# Nanobody variants against desulfoferrodoxin

The target was desulfoferrodoxin from the Terrabacteria group, possibly a single domain of it.

Target sequence: MQKLDLFKCDVCGNIIQTIIIGGGELVCCGQPMNRLEIKTKEDAMLEKHVPIFTKTEDGKDEIRVGEVLHPMKEEHHIVFIEAISEDKNNMQLKYLHSDEEPKMIFNKTSEKMIARELCNIHGLWEGEND

Starting nanobody, numbered sequentially along the chain: QVQLQESGGGLVQAGGSLRLSCAASGRTFSRYAMGWFRQAPGKEREFVAAIRWSSAFTKYVDSVKGRFTISRDNSKNTVYLEMNSLKPEDTAVYYCGALRKDSITLTSDEAYAYWGQGTQVTVSS

Here is the predicted structure of the unmutated complex.
């Protein structure tokens, strides 16, 4: 268990993110929560999921999902994007609705950044900048 | 590795009842959310009902609310769909599915990793 890990209850579907690691077991609905598996470029069966760091036309830092834009339909879409500093001391999260593009403008807070996104069908995916 | 087998379909008169069963097998124990979907000829497969590991957490498509009840017996790895007050528009092949562990929506057939072969339900007028 590490800071900013995501956990899901298989009983009710609650998803939580850890903020402070106290060393205990996370329990929801009387049962242990399961840590969401992070998928990366090495797991990529779908090039639409690995988040990519890029620039907007006017030069702002942006995360997009993914190399091919992921569909944004009510039944199948990106729920949120996170931009995380390497030391995990700064995190930015944008919730997305299905009528939005799967993109997030963010503030660069470290040289190396980690991006994560949650797809409501295909789970949790991660990418990093160079 | 989950294998699913539906049973209990058949021919019934409108207003009648059927109980479908979905038996899960495989050595790997897992706490799957389970769903029932149906497909009429020439139509897309549509969501009917879903149940999380706890029987208290169920979801239904509006057209079956009050008529259909999803339940599960986790000791037998079996999910049931009790169908009452059946209508001709309920005629379809009914499929049981097991939710992908990383999916959060219950109502999309893309969210389900394992499927049975289906059981036919035919409701005569």
């Amino acid at each position: 268990m590490q800071k900013l890990d995501l956990f899901k209850c298989d009983v009710c579907g609650n998803i939580i993110q850890t903020i402070i690691i106290g060393g205990g077991e996370l329990v929801c609905c009387g049962q242990p929560m399961n840590r969401l598996e992070i998928k990366t470029k090495e797991d990529a069966m779908l090039e639409k999921h690995v988040p990519i760091f890029t620039k907007t036309e006017d030069g702002k830092d942006e995360i997009r999902v993914g190399e091919v834009l992921h569909p944004m339909k009510e039944e199948h879409h990106i729920v949120f994007i996170e931009a995380i500093s390497e030391d995990k001391n700064n995190m930015q999260l944008k919730y997305l609705h299905s009528d939005e593009e799967p993109k997030m403008i963010f503030n660069k807070t470290s040289e190396k950044m980690i991006a994560r996104e949650l797809c409501n069908i295909h789970g949790l995916w991660e990418g990093e900048n160079d | 590795q989950v294998q699913l087998q539906e049973s209990g379909g058949g021919l019934v008169q409108a207003g009648g009842s059927l109980r479908l069963s979905c038996a899960a097998s495989g050595r790997t124990f897992s706490r799957y959310a389970m769903g029932w979907f149906r497909q009429a000829p020439g139509k897309e497969r549509e969501f009917v009902a879903a149940i999380r590991w706890s029987s208290a957490f169920t979801k239904y498509v509006d057209s079956v609310k009050g008529r259909f009840t999803i339940s599960r017996d986790n000791s037998k790895n079996t999910v049931y769909l009790e169908m009452n007050s059946l209508k001709p528009e309920d005629t379809a092949v009914y499929y049981c599915g097991a939710l992908r562990k990383d999916s959060i929506t219950l109502t999309s057939d893309e969210a389900y990793a394992y499927w049975g072969q289906g059981t036919q339900v035919t409701v005569s007028s």

All structures and binding effects described here came from computation, not experiment.

## D102F

With D102F in CDR3, the nanobody was predicted to bind worse. Neither it nor the starting design could be placed reliably on the target, so no contacts explained the result. The starting design remained the baseline.

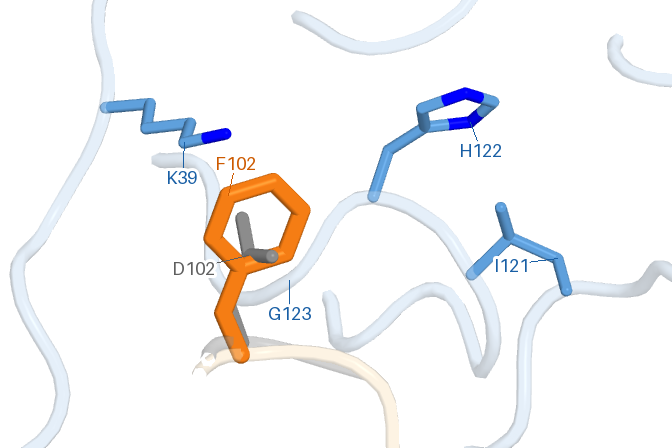
D102F near target K39, I121, H122 and G123, with the old side chain gray, the new one orange and target residues blue. Throughout, dashed lines are the polar contacts of just the one model drawn; the text follows the consensus of the predictions, so the two can differ.

## Y32H, W53Y and T105G

Swapping Y32H, W53Y and T105G together gave a better predicted binder. A credible pose emerged: Y53 in CDR2 rested against target V11, and G105 in CDR3 formed a backbone-to-backbone hydrogen bond with target N120. H32 in CDR1 found no consistent partner. No swap could be credited individually, and all three entered the baseline.

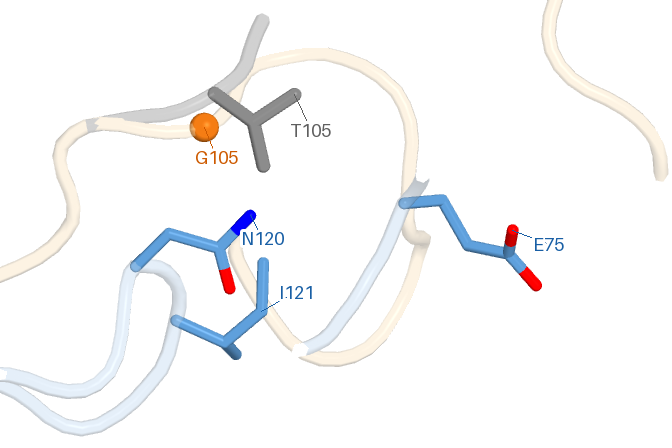
T105G beside target E75, N120 and I121.

## K101Q, D102Q and G105N

The CDR3 variant K101Q, D102Q and G105N was predicted to bind far worse. In the baseline, K101 and D102 formed salt bridges with target D10 and K39, respectively. Neutral glutamines cannot form such pairs, which may explain why the pose became uncertain, although G105N could have contributed. The baseline stood.

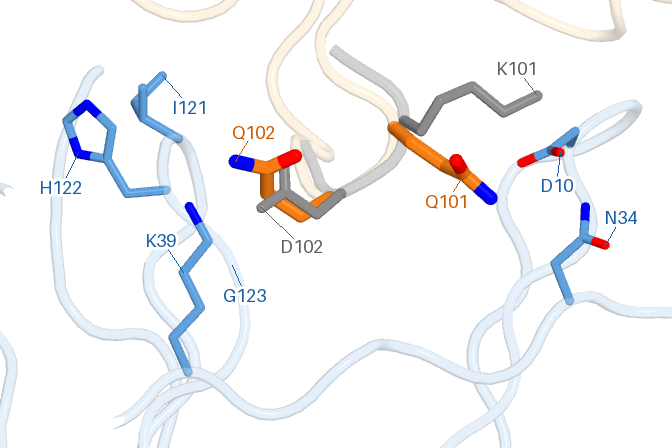
K101Q and D102Q with target D10, N34, K39 and I121–G123.

## S54G, A56V and G105T

Combining S54G, A56V and G105T left predicted binding about the same. G54 only grazed target V11, as serine had, and position 56 stayed uninvolved. T105 kept the backbone bond to target N120, so that bond did not require glycine, and added contact with N120 and I121. Elsewhere, R52 gained a hydrogen bond to the target's C12 backbone, while A111 left I121. None of the swaps was kept.

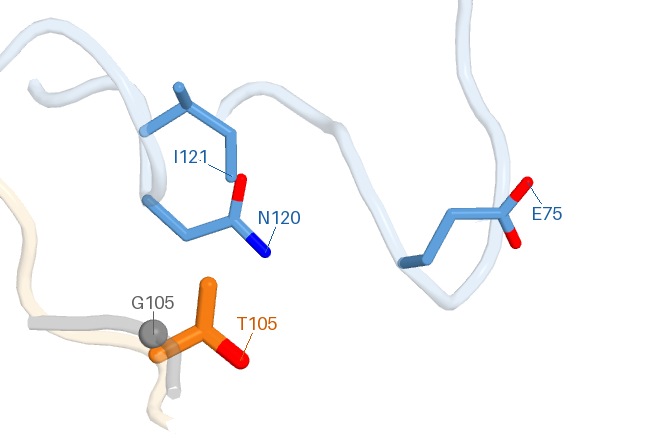
G105T alongside target E75, N120 and I121.

## S54G, D102F and I104T

A poorer predicted binder came from S54G, D102F and I104T. G54 gained a backbone bond with target V11, but F102 replaced the salt bridge to target K39 with packing against K39 and I121–G123. The smaller, polar T104 hydrogen-bonded to target N120 but no longer reached L118. Losing the charge pair and hydrophobic contact plausibly outweighed the gains, and the baseline was unchanged.

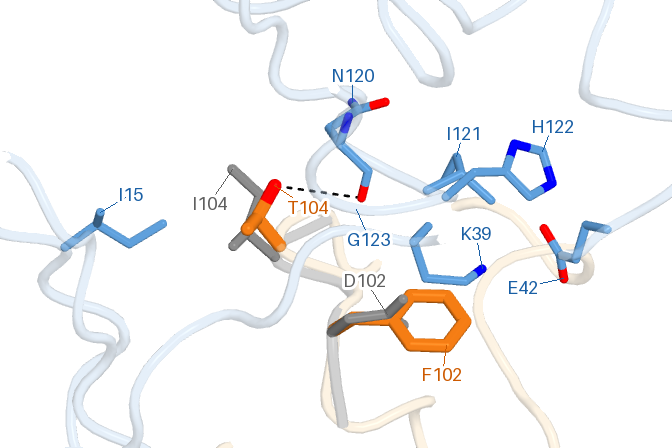
I104T and D102F with target I15, K39 and N120–G123.

## F57L, L99A and A111L

The variant carrying F57L, L99A and A111L was a far poorer predicted binder and was set aside. Previously, F57 in CDR2 had covered target V11 and C12, L99 had brushed K8, and A111 had sat against I121. Losing the aromatic ring or crowding I121 might have hurt, but without a dependable pose the cause stayed open.

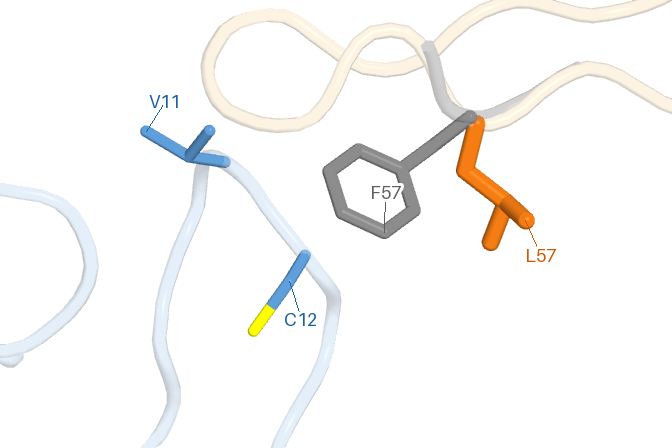
F57L near target V11 and C12, with the variant laid onto the earlier design's pose.

## F57S, R100T and I104M

With F57S, R100T and I104M, the nanobody was predicted to bind much worse, and the baseline stayed. The variant could not be positioned with confidence. Serine offers little to replace a ring over target V11 and C12, while methionine altered the side chain lying against I15 and L118. Removing R100 from near the similarly positive target K39 did not rescue the combination.

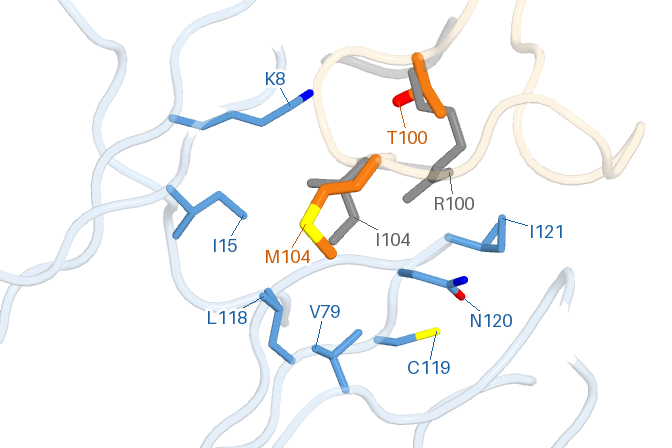
I104M and R100T with target K8, I15, V79 and L118–I121.

## D102E, I104M and T107K

Together, D102E, I104M and T107K made a poorer predicted binder. E102 preserved the salt bridge to target K39, and M104 kept isoleucine's contacts while also reaching V79. K107 lost threonine's light touch on target E75. Farther away, R31, R52 and F57 lost packing with target D10, G13 and V11, respectively, suggesting that the longer side chains shifted the fit. These swaps were dropped.

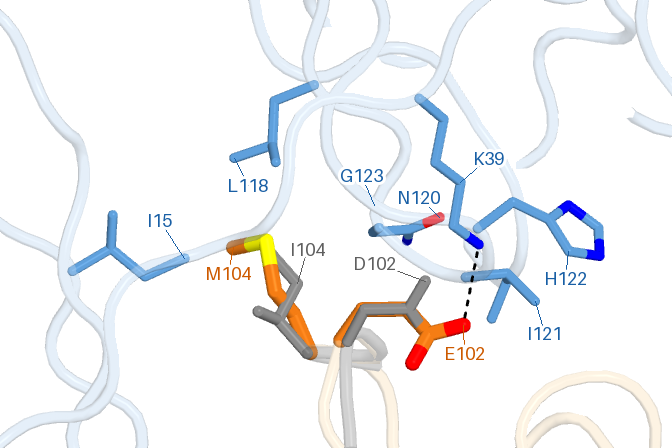
I104M and D102E with target I15, K39, L118 and N120–G123.

## S54G

On its own, S54G in CDR2 was predicted to bind better. Serine had only skimmed target V11, whereas glycine formed a backbone-to-backbone hydrogen bond with it. Glycine's flexibility probably helped the loops meet, although the bond had not appeared in every G54 variant. R52 lost contact with target V11, and D102 with G123. S54G joined the baseline, and its benefit suggested that its companion swaps had held it back earlier.

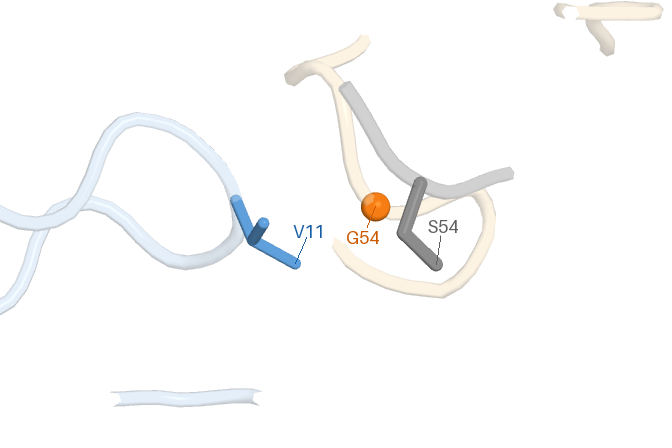
S54G next to target V11.

## D102N

The single swap D102N gave a poorer predicted binder. Asparagine is about the size of aspartate but uncharged, and the salt bridge to target K39 gave way to glancing contacts with L36, E37 and G123. A new hydrogen bond from binder R31 to target Q31 did not compensate. This was the clearest sign that the negative charge mattered, and the baseline retained D102.

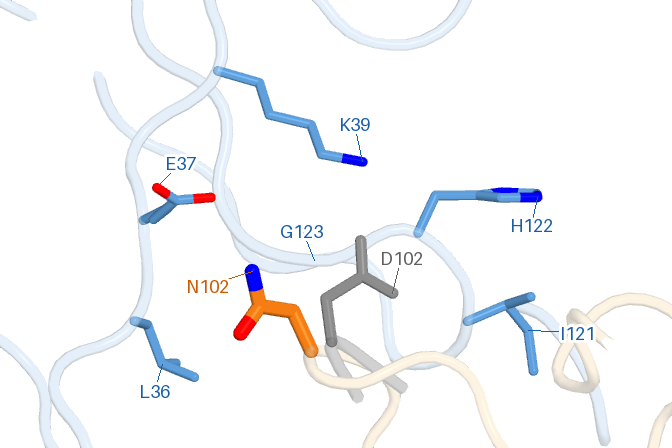
D102N among target L36, E37, K39 and I121–G123.

## R31H, T107K and E110H

Introducing R31H, T107K and E110H produced a far poorer predicted binder. In CDR1, H31 hydrogen-bonded to target Q31 but gave up arginine's salt bridge and packing with D10. H110 lost glutamate's hydrogen bond to target H76 and merely brushed I121. K107 gained a salt bridge with target E74, apparently too little to offset those losses. The baseline held.

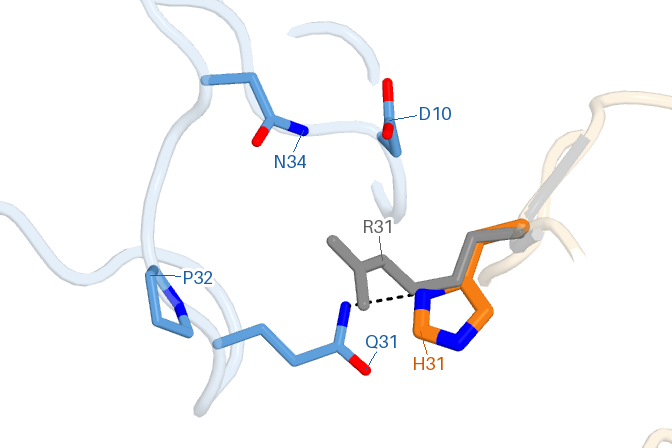
R31H with target D10, Q31, P32 and N34.

## F57W

F57W alone made essentially no difference to predicted binding. Tryptophan covered target V11 and C12 as phenylalanine had, and D102 regained contact with target G123. This patch seemed to accept either aromatic ring without rewarding the larger one. The baseline kept F57.

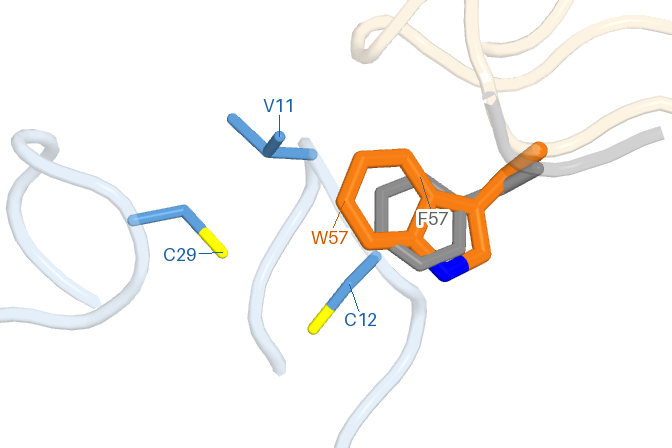
F57W beside target V11, C12 and C29.

## D102V, G105I and E110L

The hydrophobic swaps D102V, G105I and E110L yielded a variant predicted to bind worse. V102 lay against target H122 and G123, I105 against E75, N120 and I121, and L110 against I121. However, the links to target K39 and H76 vanished, and I104 came away from I15 and L118. The added bulk and new hydrogen bonds elsewhere apparently could not replace these, so nothing was carried forward.

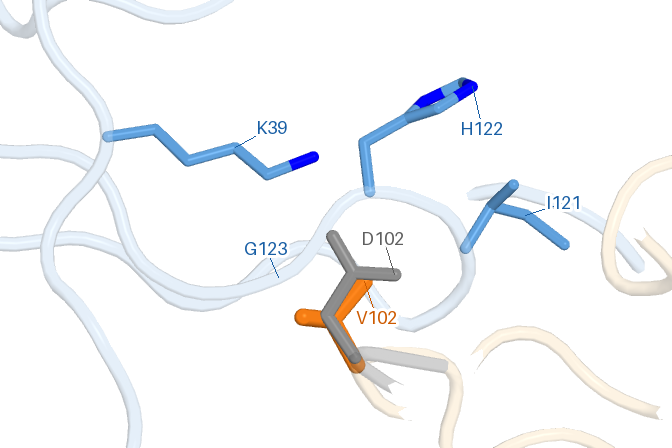
D102V with target K39 and I121–G123.

## F57W, T107S and A111G

When F57W was combined with T107S and A111G, the result was a better predicted binder. W57 still covered target V11 and C12, S107 still grazed E75, and G111 eased away from I121. R100 no longer sat close to target K39 and instead hydrogen-bonded to the I121 backbone. I104 gained contact with target K8, while S103 lost its bond there.

Since F57W alone had been neutral, the smaller CDR3 residues probably helped the loop settle, either by themselves or together with W57. All three swaps entered the baseline.

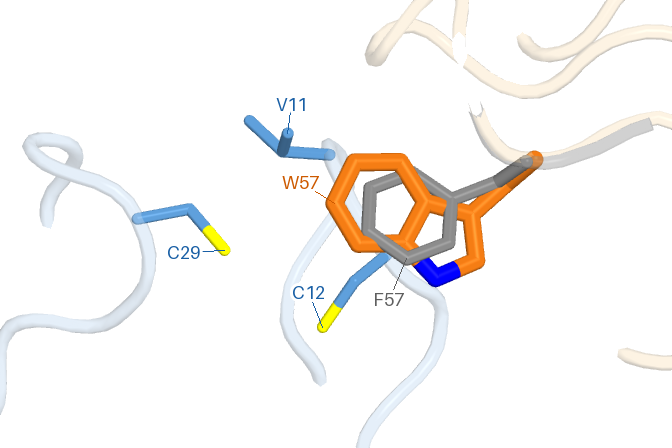
F57W shown with target V11, C12 and C29.

## R100W

With R100W, the nanobody was predicted to bind far worse. Tryptophan leaned on target K39, H122 and G123, but arginine's hydrogen bond to the I121 backbone disappeared. So did the salt bridges from K101 to target D10 and from D102 to target K39, as both binder residues ended up near target E37. The bulky ring seemed to disrupt its neighbours, and R100 stayed.

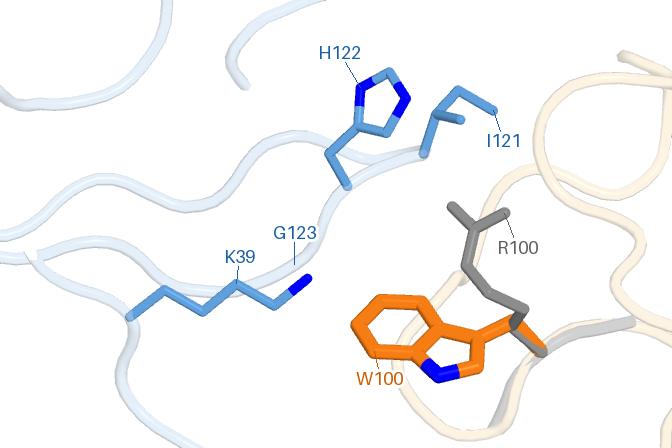
R100W near target K39 and I121–G123.

## Y53P, R100I and S108T

The variant with Y53P, R100I and S108T was a much poorer predicted binder and was not adopted. Its pose was unreliable. In the baseline, Y53 had touched target V11 and bonded backbone-to-backbone with D10, an arrangement that proline's rigid ring and missing amide hydrogen could upset. Isoleucine could not reproduce R100's side-chain hydrogen bonding, and threonine added bulk where S108 met target E75 and I121. Their separate effects remained unknown.

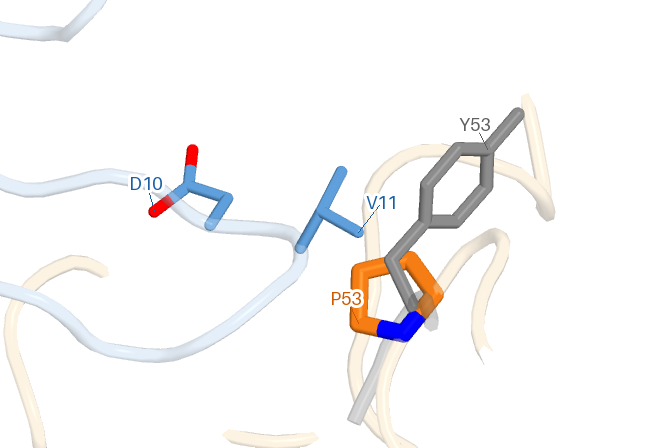
Y53P beside target D10 and V11.

## The final design

The best design overall carried Y32H, W53Y, S54G, F57W, T105G, T107S and A111G. It was predicted to bind far better than the starting nanobody, with moderate confidence in the modelled interface.

Final sequence: QVQLQESGGGLVQAGGSLRLSCAASGRTFSRHAMGWFRQAPGKEREFVAAIRYGSAWTKYVDSVKGRFTISRDNSKNTVYLEMNSLKPEDTAVYYCGALRKDSIGLSSDEGYAYWGQGTQVTVSS

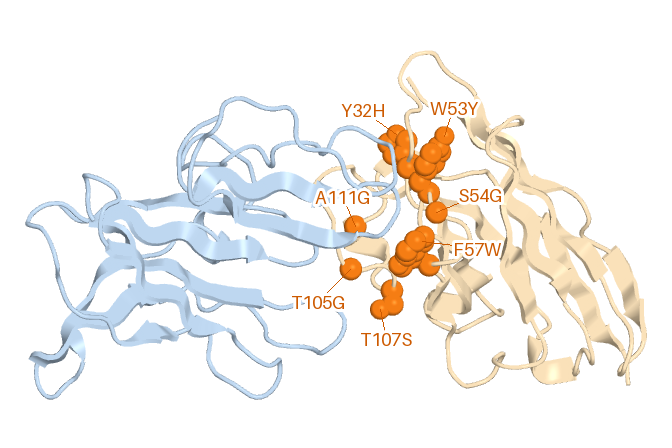
The final complex, with the target pale blue, the binder pale orange and side chains that differ from the start as orange spheres.

## What this target wants from a binder

At the target's D10–C12 loop, the predictions favored positive side chains at binder positions 31 and 101 to pair with D10. They also favored backbone hydrogen bonds from Y53 and G54, and an aromatic ring at position 57 over V11 and C12.

Around target N120 and I121, they favored backbone bonds from I104 and G105, with isoleucine reaching the strand residues K8, I15 and L118. R100 and S103 bonded to the target's I121 backbone, D102 supplied the negative charge for target K39, and E110 bonded to target H76. Small residues suited binder positions 107 and 111. The evidence was firmest for G54, R100 and D102, each tested by a single swap.

The predictions argued against removing the charge at binder position 102, placing a bulky aromatic at 100, or trading the established polar links for extra hydrophobic contact.